Researcher: The target is an S24 family peptidase from Bacillota, possibly just one domain. What is the site like?

Modeller: It combines hydrophobic strand residues with charged side chains and neighbouring loops. None of these binders has been made or assayed, so structures and outcomes alike are computed.

Researcher: Here is the target sequence: MKKLWEEYSVPEGSEADFALRVEGDELEPYIERGGTALIKRGAEIRDGDVGLFFAGGDMVLRQYCEDWAGNVYLFAVNRRRSALDIRLPAADGAPICSFGRVLLGVDVPLPEI

The starting antibody Fv is: VH: QVQLQESGPGLVAPSQSLSITCTVSGFSLTIYIINWVRQPPGKGLEWLGMIRHDGSTTYNSALKSRLSISKDNSKSQVFLKMNSLHTDDTARYYCARLDIVGILYWGQGTTLTVSS VL: DIVLTQSPASLSASVGETVTITCRASGNVKNWLAWYQQKQGKSPQLLVYYGHILDDGVPSRFSGSGSGTQYSLKINSLQPDDFGSYYCQHDHNFPFTFGGGTKLEIK

Co-folded model of the target and the binder:
């Protein structure tokens, strides 16, 4: 179901294409529970960007990182929720299903691995 | 309960102008992007353009000199206007909502025939 | 503009067969490729998005695959309800475009 990302009006003047209500705390402290994630549909995702991804059968909001071996990590921004981190091994060969970049206006530090 | 419904004139003479209205319900035009797509009889689908939540538009380049898309958020209506009609514009015209995954919700379409 | 070329333009198959429809893009659409089914007299219905993800309620006998400029829709164990037209469509960049369609007829 796609209800979470269809709920909010995009603020005037924003370049976002969609506004999603963040139901969890995975993006804290940058976006609090119940807050709004502004999504630029189809925007390129680079290391450190927060994005909307399809992984594990669900749409998830995570911070993207690719290591030198091609493994992809989708980190919960809130490190208290590190159990929500997703690892996509390079050996699986599956393309990353990114639907857009979250427009935060600030850089989010990557976790130290 | 997302619904889109197109209404238009049905029959129009060549060289005249077309106006088709898309009335939406179950969602807000301030949130979602609406696309227009047409399908000539027995032929495939052709994307015409879109109007964003903020009223900005993007058009199919082949048709953009003749197309205008506008909306009235308070009435939940989107308008497609096309000038200088010719018989090749005969088609079923759809409005459709763009969701983050793609064009997901379609109206039933309304048929336009351009004939003398 | 990105041109999508579907093959075949028409196809006849029997119930229970497996069919594959292909879509070739004139430029890289970066997996922003969707498949639609359109039954006669009806609006298009989304089947597959992002090259391979099935929309809710679509039977698992449908599958999408491909990347870059080459994409396929596969229908395993064809059912009577599957006949109709199929279109690929990209929304990677503007303008959005559709393939020419494939008409699937049951023998």
């Amino acid at each position: 179901m796609k209800k979470l990302w269809e709920e909010y009006s995009v603020p005037e003047g924003s370049e976002a294409d969609f506004a999603l209500r963040v139901e969890g705390d995975e993006l804290e402290p940058y976006i609090e529970r119940g807050g709004t994630a502004l999504i630029k549909r189809g925007a390129e995702i680079r290391d450190g960007d927060v994005g909307l991804f399809f992984a594990g059968g669900d749409m998830v909001l995570r911070q993207y990182c690719e290591d030198w071996a091609g493994n992809v990590y989708l980190f919960a921004v809130n490190r208290r929720r590190s159990a929500l981190d997703i690892r996509l091994p390079a050996a699986d060969g599956a393309p990353i299903c990114s639907f857009g970049r979250v427009l935060l206006g600030v850089d989010v530090p990557l976790p130290e691995i | 309960q997302v619904q889109l419904q197109e209404s238009g004139p049905g029959l129009v003479a060549p060289s005249q102008s077309l106006s088709i209205t898309c009335t939406v319900s179950g969602f807000s035009l301030t949130i979602y992007i609406i696309n227009w797509v047409r399908q000539p009889p027995g032929k495939g689908l052709e994307w015409l353009g879109m109007i964003r939540h903020d009223g900005s538009t993007t058009y199919n380049s082949a048709l953009k000199s003749r197309l205008s898309i506008s909306k009235d958020n308070s009435k939940s209506q989107v308008f497609l206007k096309m000038n200088s009609l010719h018989t090749d514009d005969t088609a079923r015209y759809y409005c459709a909502r763009l969701d983050i995954v793609g064009i997901l919700y379609w109206g039933q379409g309304t048929t336009l025939t351009v004939s003398s | 503009d990105i041109v999508l070329t579907q093959s075949p333009a028409s196809l006849s198959a029997s119930v229970g067969e497996t069919v594959t429809i292909t879509c070739r893009a004139s430029g890289n659409v970066k997996n922003w490729l969707a498949w639609y089914q359109q039954k006669q007299g009806k609006s298009p219905q989304l089947l597959v998005y992002y090259g391979h993800i099935l929309d809710d309620g679509v039977p698992s006998r449908f599958s999408g695959s491909g990347s870059g400029t080459q994409y396929s829709l596969k229908i395993n164990s064809l059912q009577p309800d599957d006949f109709g037209s199929y279109y690929c469509q990209h929304d990677h960049n503007f303008p959005f475009t559709f393939g020419g369609g494939t008409k699937l007829e049951i023998k």

Numbering runs sequentially along each chain. Binder residues are marked VH or VL; the rest are the target's. What do VH Thr30Ile, Tyr32Glu and Gly102Asn do?

Modeller: Computed binding goes down sharply, with no reliable pose. Originally, VH Thr30 hydrogen-bonds to Ser9, while VH Tyr32 bonds to Glu6 and touches Phe18. Isoleucine lacks the hydroxyl, and glutamate might repel Glu6. The starting Fv remains the working design.

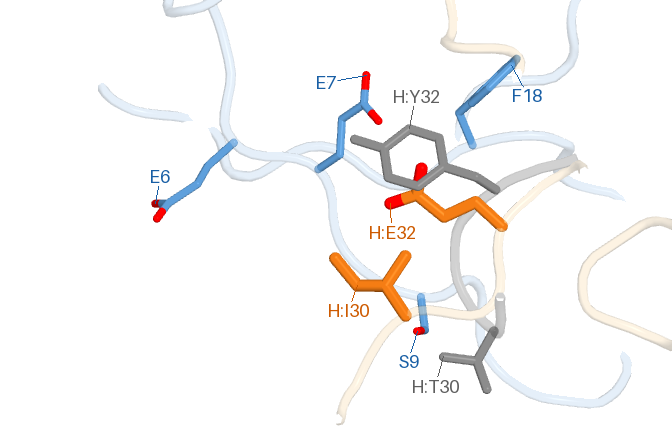
VH Tyr32Glu and Thr30Ile are shown near Glu6, Glu7, Ser9 and Phe18, with old side chains gray, new ones orange and target residues blue. Dashes in these pictures mark polar contacts in a single prediction; a bond that most other predictions lack is treated as absent in the text.

Researcher: What about VH Thr30Tyr with VL Ile53Thr?

Modeller: The pair is predicted to be very harmful, and the pose becomes uncertain. VL Ile53, in CDR-L2, rests against Phe54, Cys97 and Phe99, a greasy patch that may suit polar threonine poorly. The Ser9 bond is also at stake.

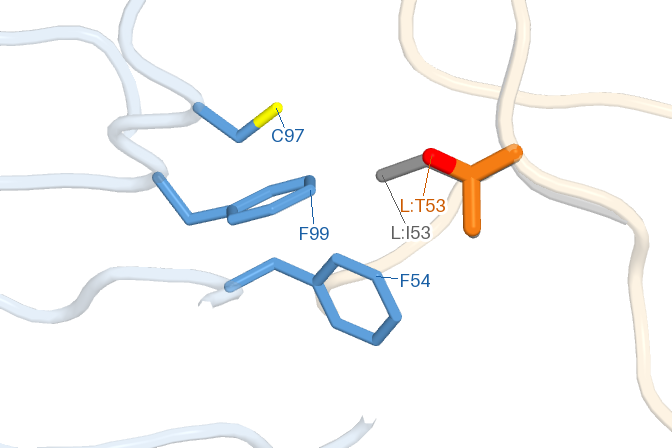
VL Ile53Thr is overlaid on the earlier pose beside Phe54, Cys97 and Phe99.

Researcher: And VH Thr30Ser and Tyr105Leu with VL Asp91Ala?

Modeller: Computed binding drops steeply, without a dependable pose. Serine keeps a hydroxyl and VH Tyr105 only grazes Lys2, so the likeliest cause is losing the salt bridge from VL Asp91, in CDR-L3, to Arg41.

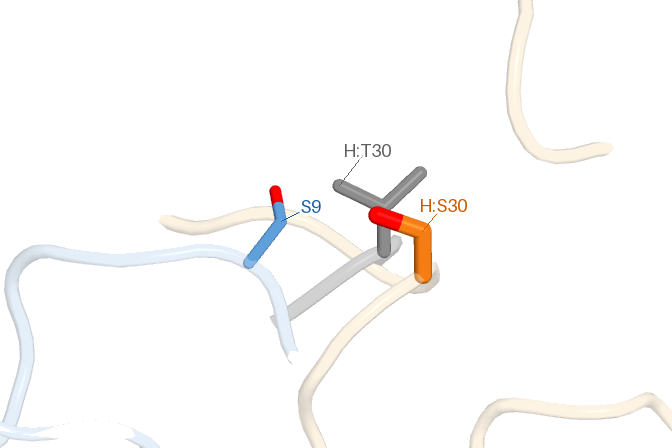
VH Thr30Ser is overlaid on the earlier pose near Ser9.

Researcher: How does VH Ile100Tyr fare with VL Tyr49Phe?

Modeller: It is predicted to be strongly harmful, leaving the placement unclear. VH Ile100, in CDR-H3, nestles among Trp5, Phe18, Leu52 and Phe99, where tyrosine may be too bulky. The framework edit also removes a hydroxyl from a ring touching Phe99.

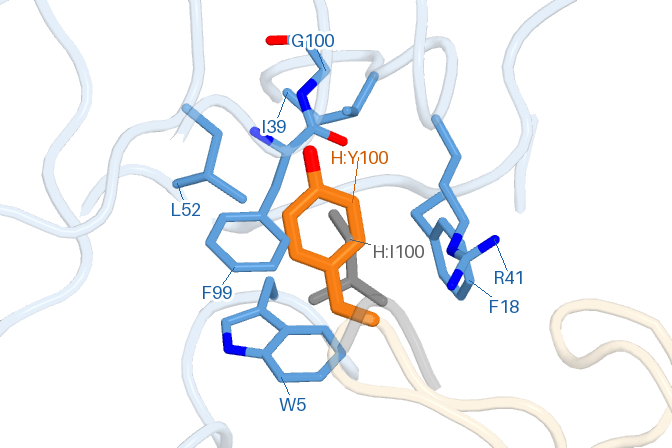
VH Ile100Tyr is overlaid on the earlier pose among Trp5, Phe18, Leu52 and Phe99.

Researcher: Suppose VH His53Tyr and Ile100Leu join VL Trp32Tyr?

Modeller: Computed binding falls far, and no convincing pose emerges. VH His53 touches Val10, and VL Trp32, in CDR-L1, covers Arg41, Gly42 and Phe99. Tyrosine may cover less than tryptophan, and leucine branches differently from isoleucine, but the effects cannot be separated.

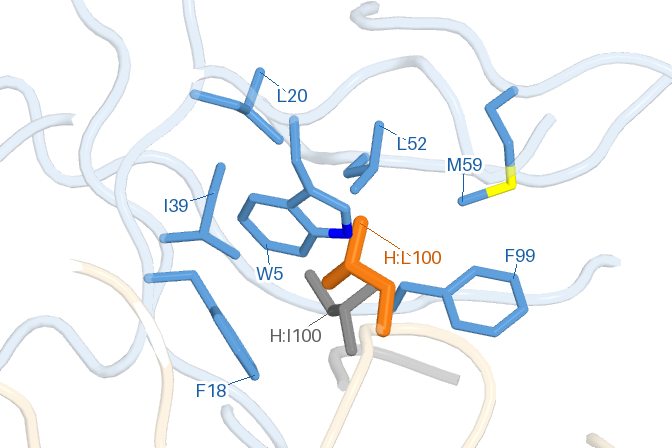
VH Ile100Leu appears with Trp5, Phe18, Ile39, Leu52 and Phe99.

Researcher: What about VH Tyr32His and Leu98Phe with VL Ile53Leu?

Modeller: Computed binding goes up, making this the working design. VH Phe98 keeps leucine's Arg41 contact and adds Phe18, plausibly through its broader ring. VH His32 bonds to Glu7 where tyrosine bonded to Glu6, and VL Leu53 holds Phe54 and Phe99. The gain comes despite losing the Ser9 bond and VH Arg52's salt bridge to Asp17.

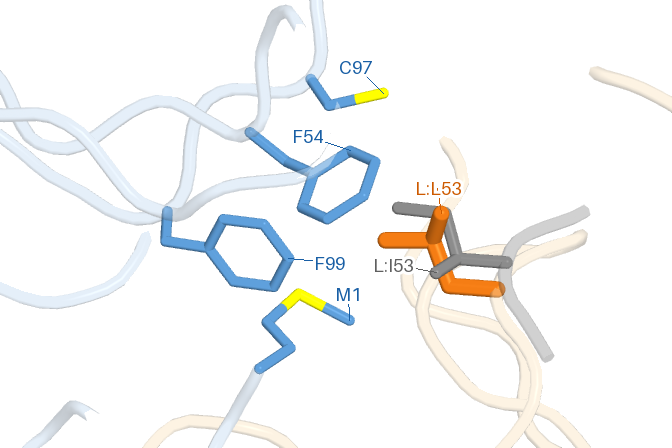
VL Ile53Leu appears beside Phe54, Cys97 and Phe99.

Researcher: And VH Phe98Thr and Gly102Asn with VL Asp56Leu?

Modeller: A large fall in computed binding follows, with no trustworthy pose. Threonine is probably too small to span Phe18 and Arg41, and leucine removes an acid beside Lys3. Asparagine may also constrain CDR-H3 where glycine is flexible.

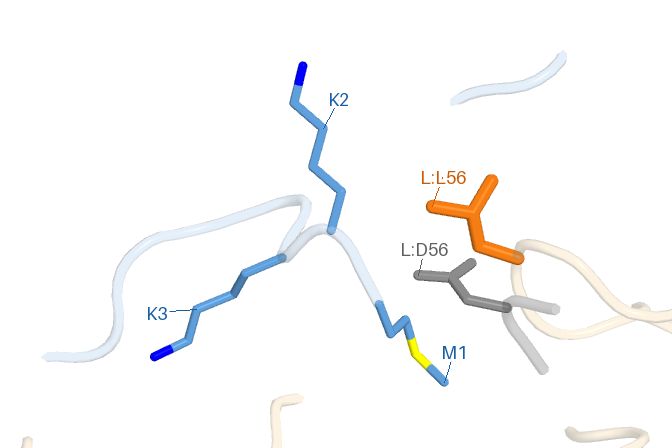
VL Asp56Leu appears near Met1, Lys2 and Lys3.

Researcher: What do VH Val101Ile and VL His52Leu do?

Modeller: They are predicted to be helpful, and both enter the working design. VL Leu52 lies against Pro95 and Cys97, where histidine only brushed Cys97, suggesting that this loop suits a nonpolar partner. Neighbouring VL Tyr50 and Leu53 gain packing too. VH Ile101, like valine, makes only glancing contact, and VH His32 lets go of Glu7.

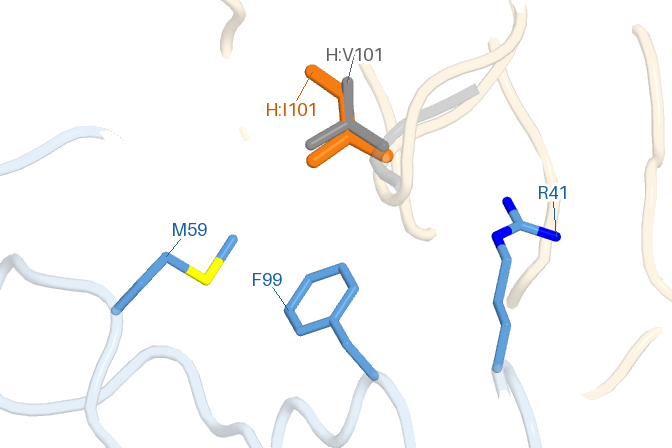
VH Val101Ile appears near Arg41, Met59 and Phe99.

Researcher: How about VH Phe98Leu and Asp99Glu with VL Leu53Ile?

Modeller: Computed binding goes down. The two reversions give up contacts, VH Leu98 with Phe18 and VL Ile53 with Cys97, while VH Glu99 stays peripheral. Arg41 also loses packing from VH Ile100 and a backbone bond from VL Asp91, so thinner coverage may explain the decline.

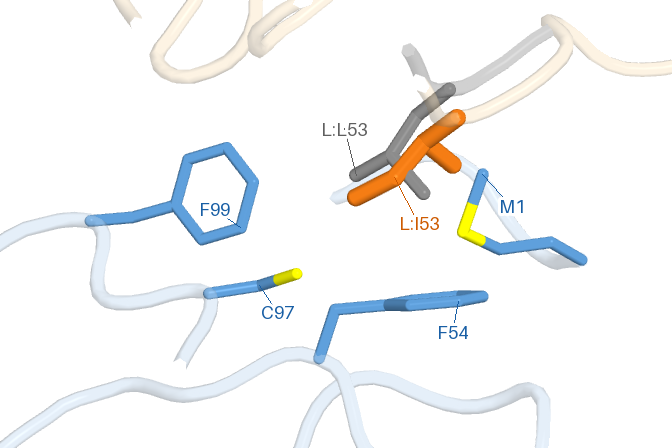
VL Leu53Ile appears beside Phe54, Cys97 and Phe99.

Researcher: And VH Ile33Pro with VL Tyr50Pro and Asp56Ser?

Modeller: This design is predicted to be very harmful, and the pose shifts. VL Tyr50 lies along Cys97, Ser98 and Phe99 and bonds to Ser98's backbone, whereas proline makes no lasting contact. New contacts, including VH Pro33 with Phe18 and VL Ser56 with Met1, apparently cannot compensate.

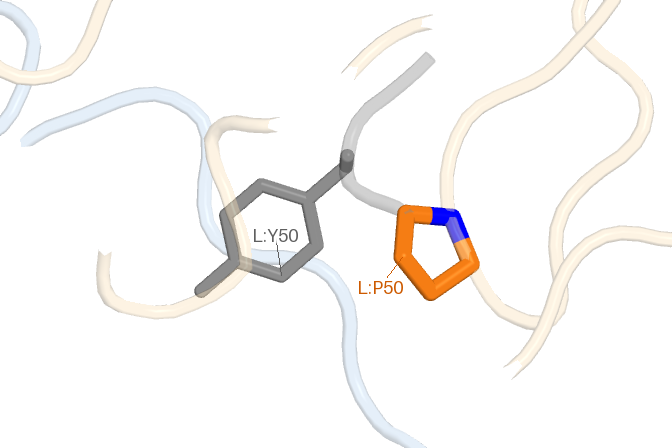
VL Tyr50Pro is shown with the old binder overlaid on the new pose and no target residue near enough to draw.

Researcher: What happens with VH Ile31Leu and Ile100Met?

Modeller: Computed binding declines, though the contacts do not explain why. VH Met100 keeps isoleucine's partners and its backbone bond to Arg41, while VH Leu31, in CDR-H1, trades Tyr8 for Ser9.

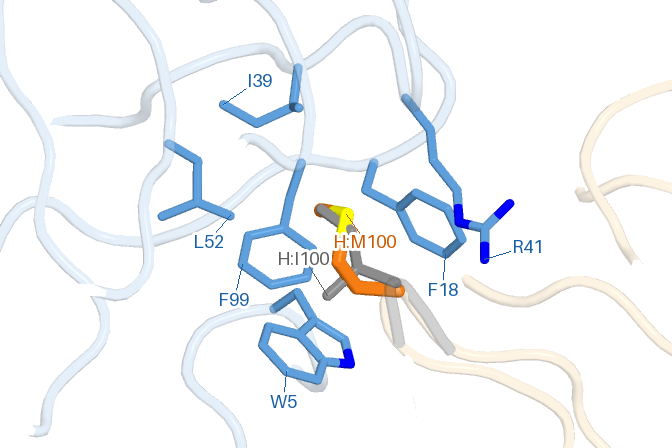
VH Ile100Met appears among Trp5, Phe18, Ile39, Arg41 and Leu52.

Researcher: And VH His32Lys with VL Tyr50Thr?

Modeller: Together they are predicted to be harmful. VH Lys32 gains a salt bridge to Glu7, but VL Thr50 loses tyrosine's packing and hydrogen bond at Ser98. VH Phe98 leaves Phe18, and VH Asp99 comes close to the like-charged Glu7. These costs seem to outweigh the added ion pairing.

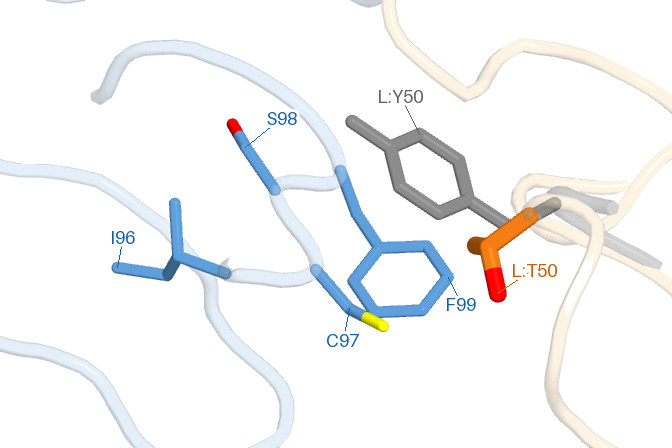
VL Tyr50Thr appears beside Ile96, Cys97, Ser98 and Phe99.

Researcher: What about VL Tyr49Phe and Asp91Pro?

Modeller: Computed binding plunges, and the pose is unresolved. VL Asp91 holds Arg41 by a salt bridge and a backbone hydrogen bond, and proline has neither the charge nor a backbone NH. That seems the larger loss, although VL Tyr49Phe, beside Phe99, is never seen alone.

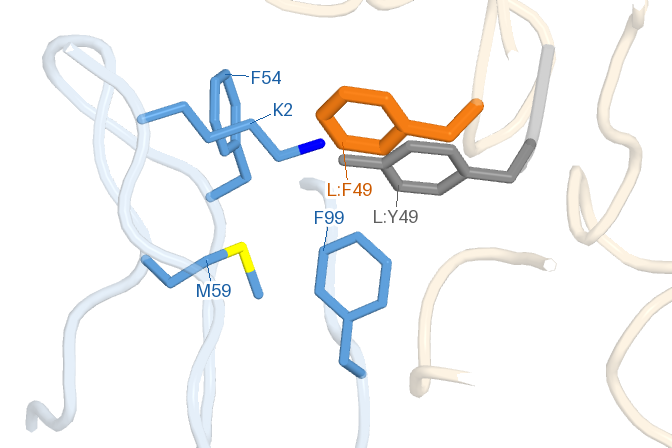
VL Tyr49Phe appears near Lys2, Phe54, Met59 and Phe99.

Researcher: How do VL Trp32Asp and Leu53Glu fare?

Modeller: They are predicted to be severely harmful, yielding no credible pose. Both original side chains touch Phe99. Acids there would shrink the nonpolar surface and probably be costly to bury, even with Arg41 nearby.

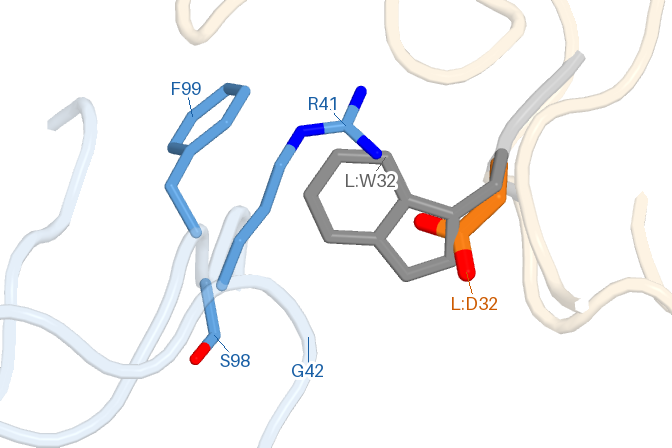
VL Trp32Asp is overlaid on the earlier pose near Arg41, Gly42 and Phe99.

Researcher: And VH His53Gly with Asp99Thr?

Modeller: Computed binding rises, and the working design takes both. Glycine gives up the Val10 contact in CDR-H2, and threonine only skims Leu4, Phe18 and Arg41. The gains appear in CDR-H1: VH Thr30 makes a backbone bond to Ser9, VH His32 meets Glu7 and VH Ile33 meets Phe18. Less bulk, or less negative charge near Glu7, may let that loop settle.

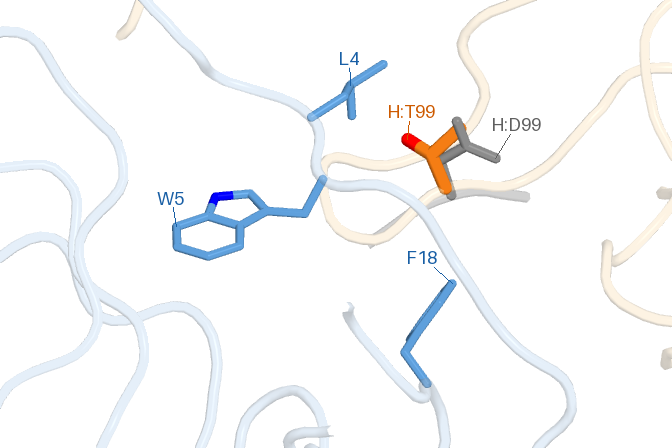
VH Asp99Thr appears near Leu4, Trp5 and Phe18.

Researcher: What about VH Thr99Glu with VL Leu52Asn and Leu53Ile?

Modeller: Computed binding goes down a long way. VH Glu99 sits near Glu7, probably repelling it, and VH Arg97 loses its salt bridge to that residue. Polar VL Asn52 leaves Pro95 and scarcely reaches Cys97, while VL Ile53 keeps leucine's partners. CDR-H3 also loses packing against Lys3 and Leu4.

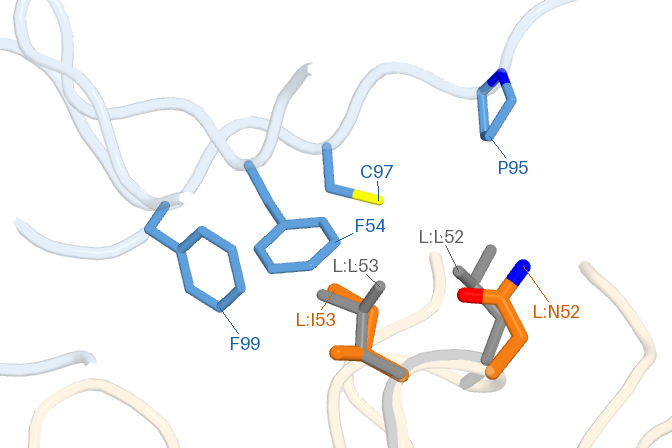
VL Leu53Ile and Leu52Asn appear with Phe54, Pro95, Cys97 and Phe99.

Researcher: Which design comes out best overall?

Modeller: The one carrying VH Tyr32His, His53Gly, Leu98Phe, Asp99Thr and Val101Ile with VL His52Leu and Ile53Leu. Its predicted binding is far better than the start's, with a confidently modelled interface.

Its sequence is: VH: QVQLQESGPGLVAPSQSLSITCTVSGFSLTIHIINWVRQPPGKGLEWLGMIRGDGSTTYNSALKSRLSISKDNSKSQVFLKMNSLHTDDTARYYCARFTIIGILYWGQGTTLTVSS VL: DIVLTQSPASLSASVGETVTITCRASGNVKNWLAWYQQKQGKSPQLLVYYGLLLDDGVPSRFSGSGSGTQYSLKINSLQPDDFGSYYCQHDHNFPFTFGGGTKLEIK

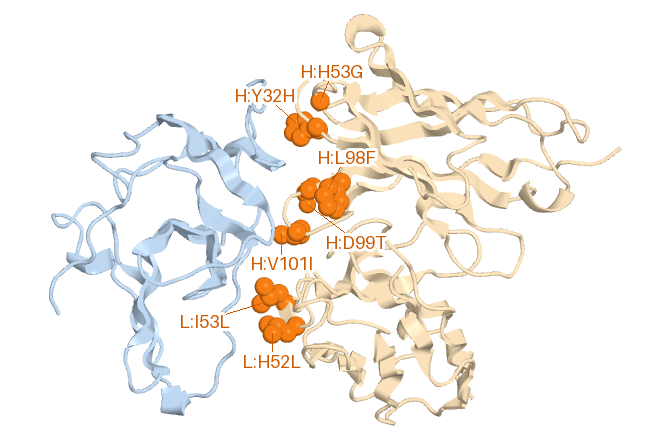
The whole complex shows the target in pale blue and the binder in pale orange, with side chains that differ from the start as orange spheres.

Researcher: So what does this target want from a binder?

Modeller: The predictions favor nonpolar coverage around a held Arg41. VH Ile100 fits against Phe18, Ile39 and Leu52, aromatic VH Phe98 spans Phe18 and Arg41, and acidic VL Asp91 pairs with Arg41. Phe99 is best met by the rings of VL Trp32, Tyr49 and Tyr50, while leucines at VL 52 and 53 cover Pro95, Cys97 and Phe54. At the edge, VH Arg97 complements Glu7, VL Asp55 complements Lys3, and VH Ile101 packs against Lys3 and Leu4.

Because the edits come in groups, each preference is an inference. The predictions favor a neutral residue at VH 99 over an acid, and argue against replacing VH Ile100, removing the charge at VL 91, shrinking the rings at VH 98, VL 32 or VL 50, or putting polar side chains at VL 52 and 53.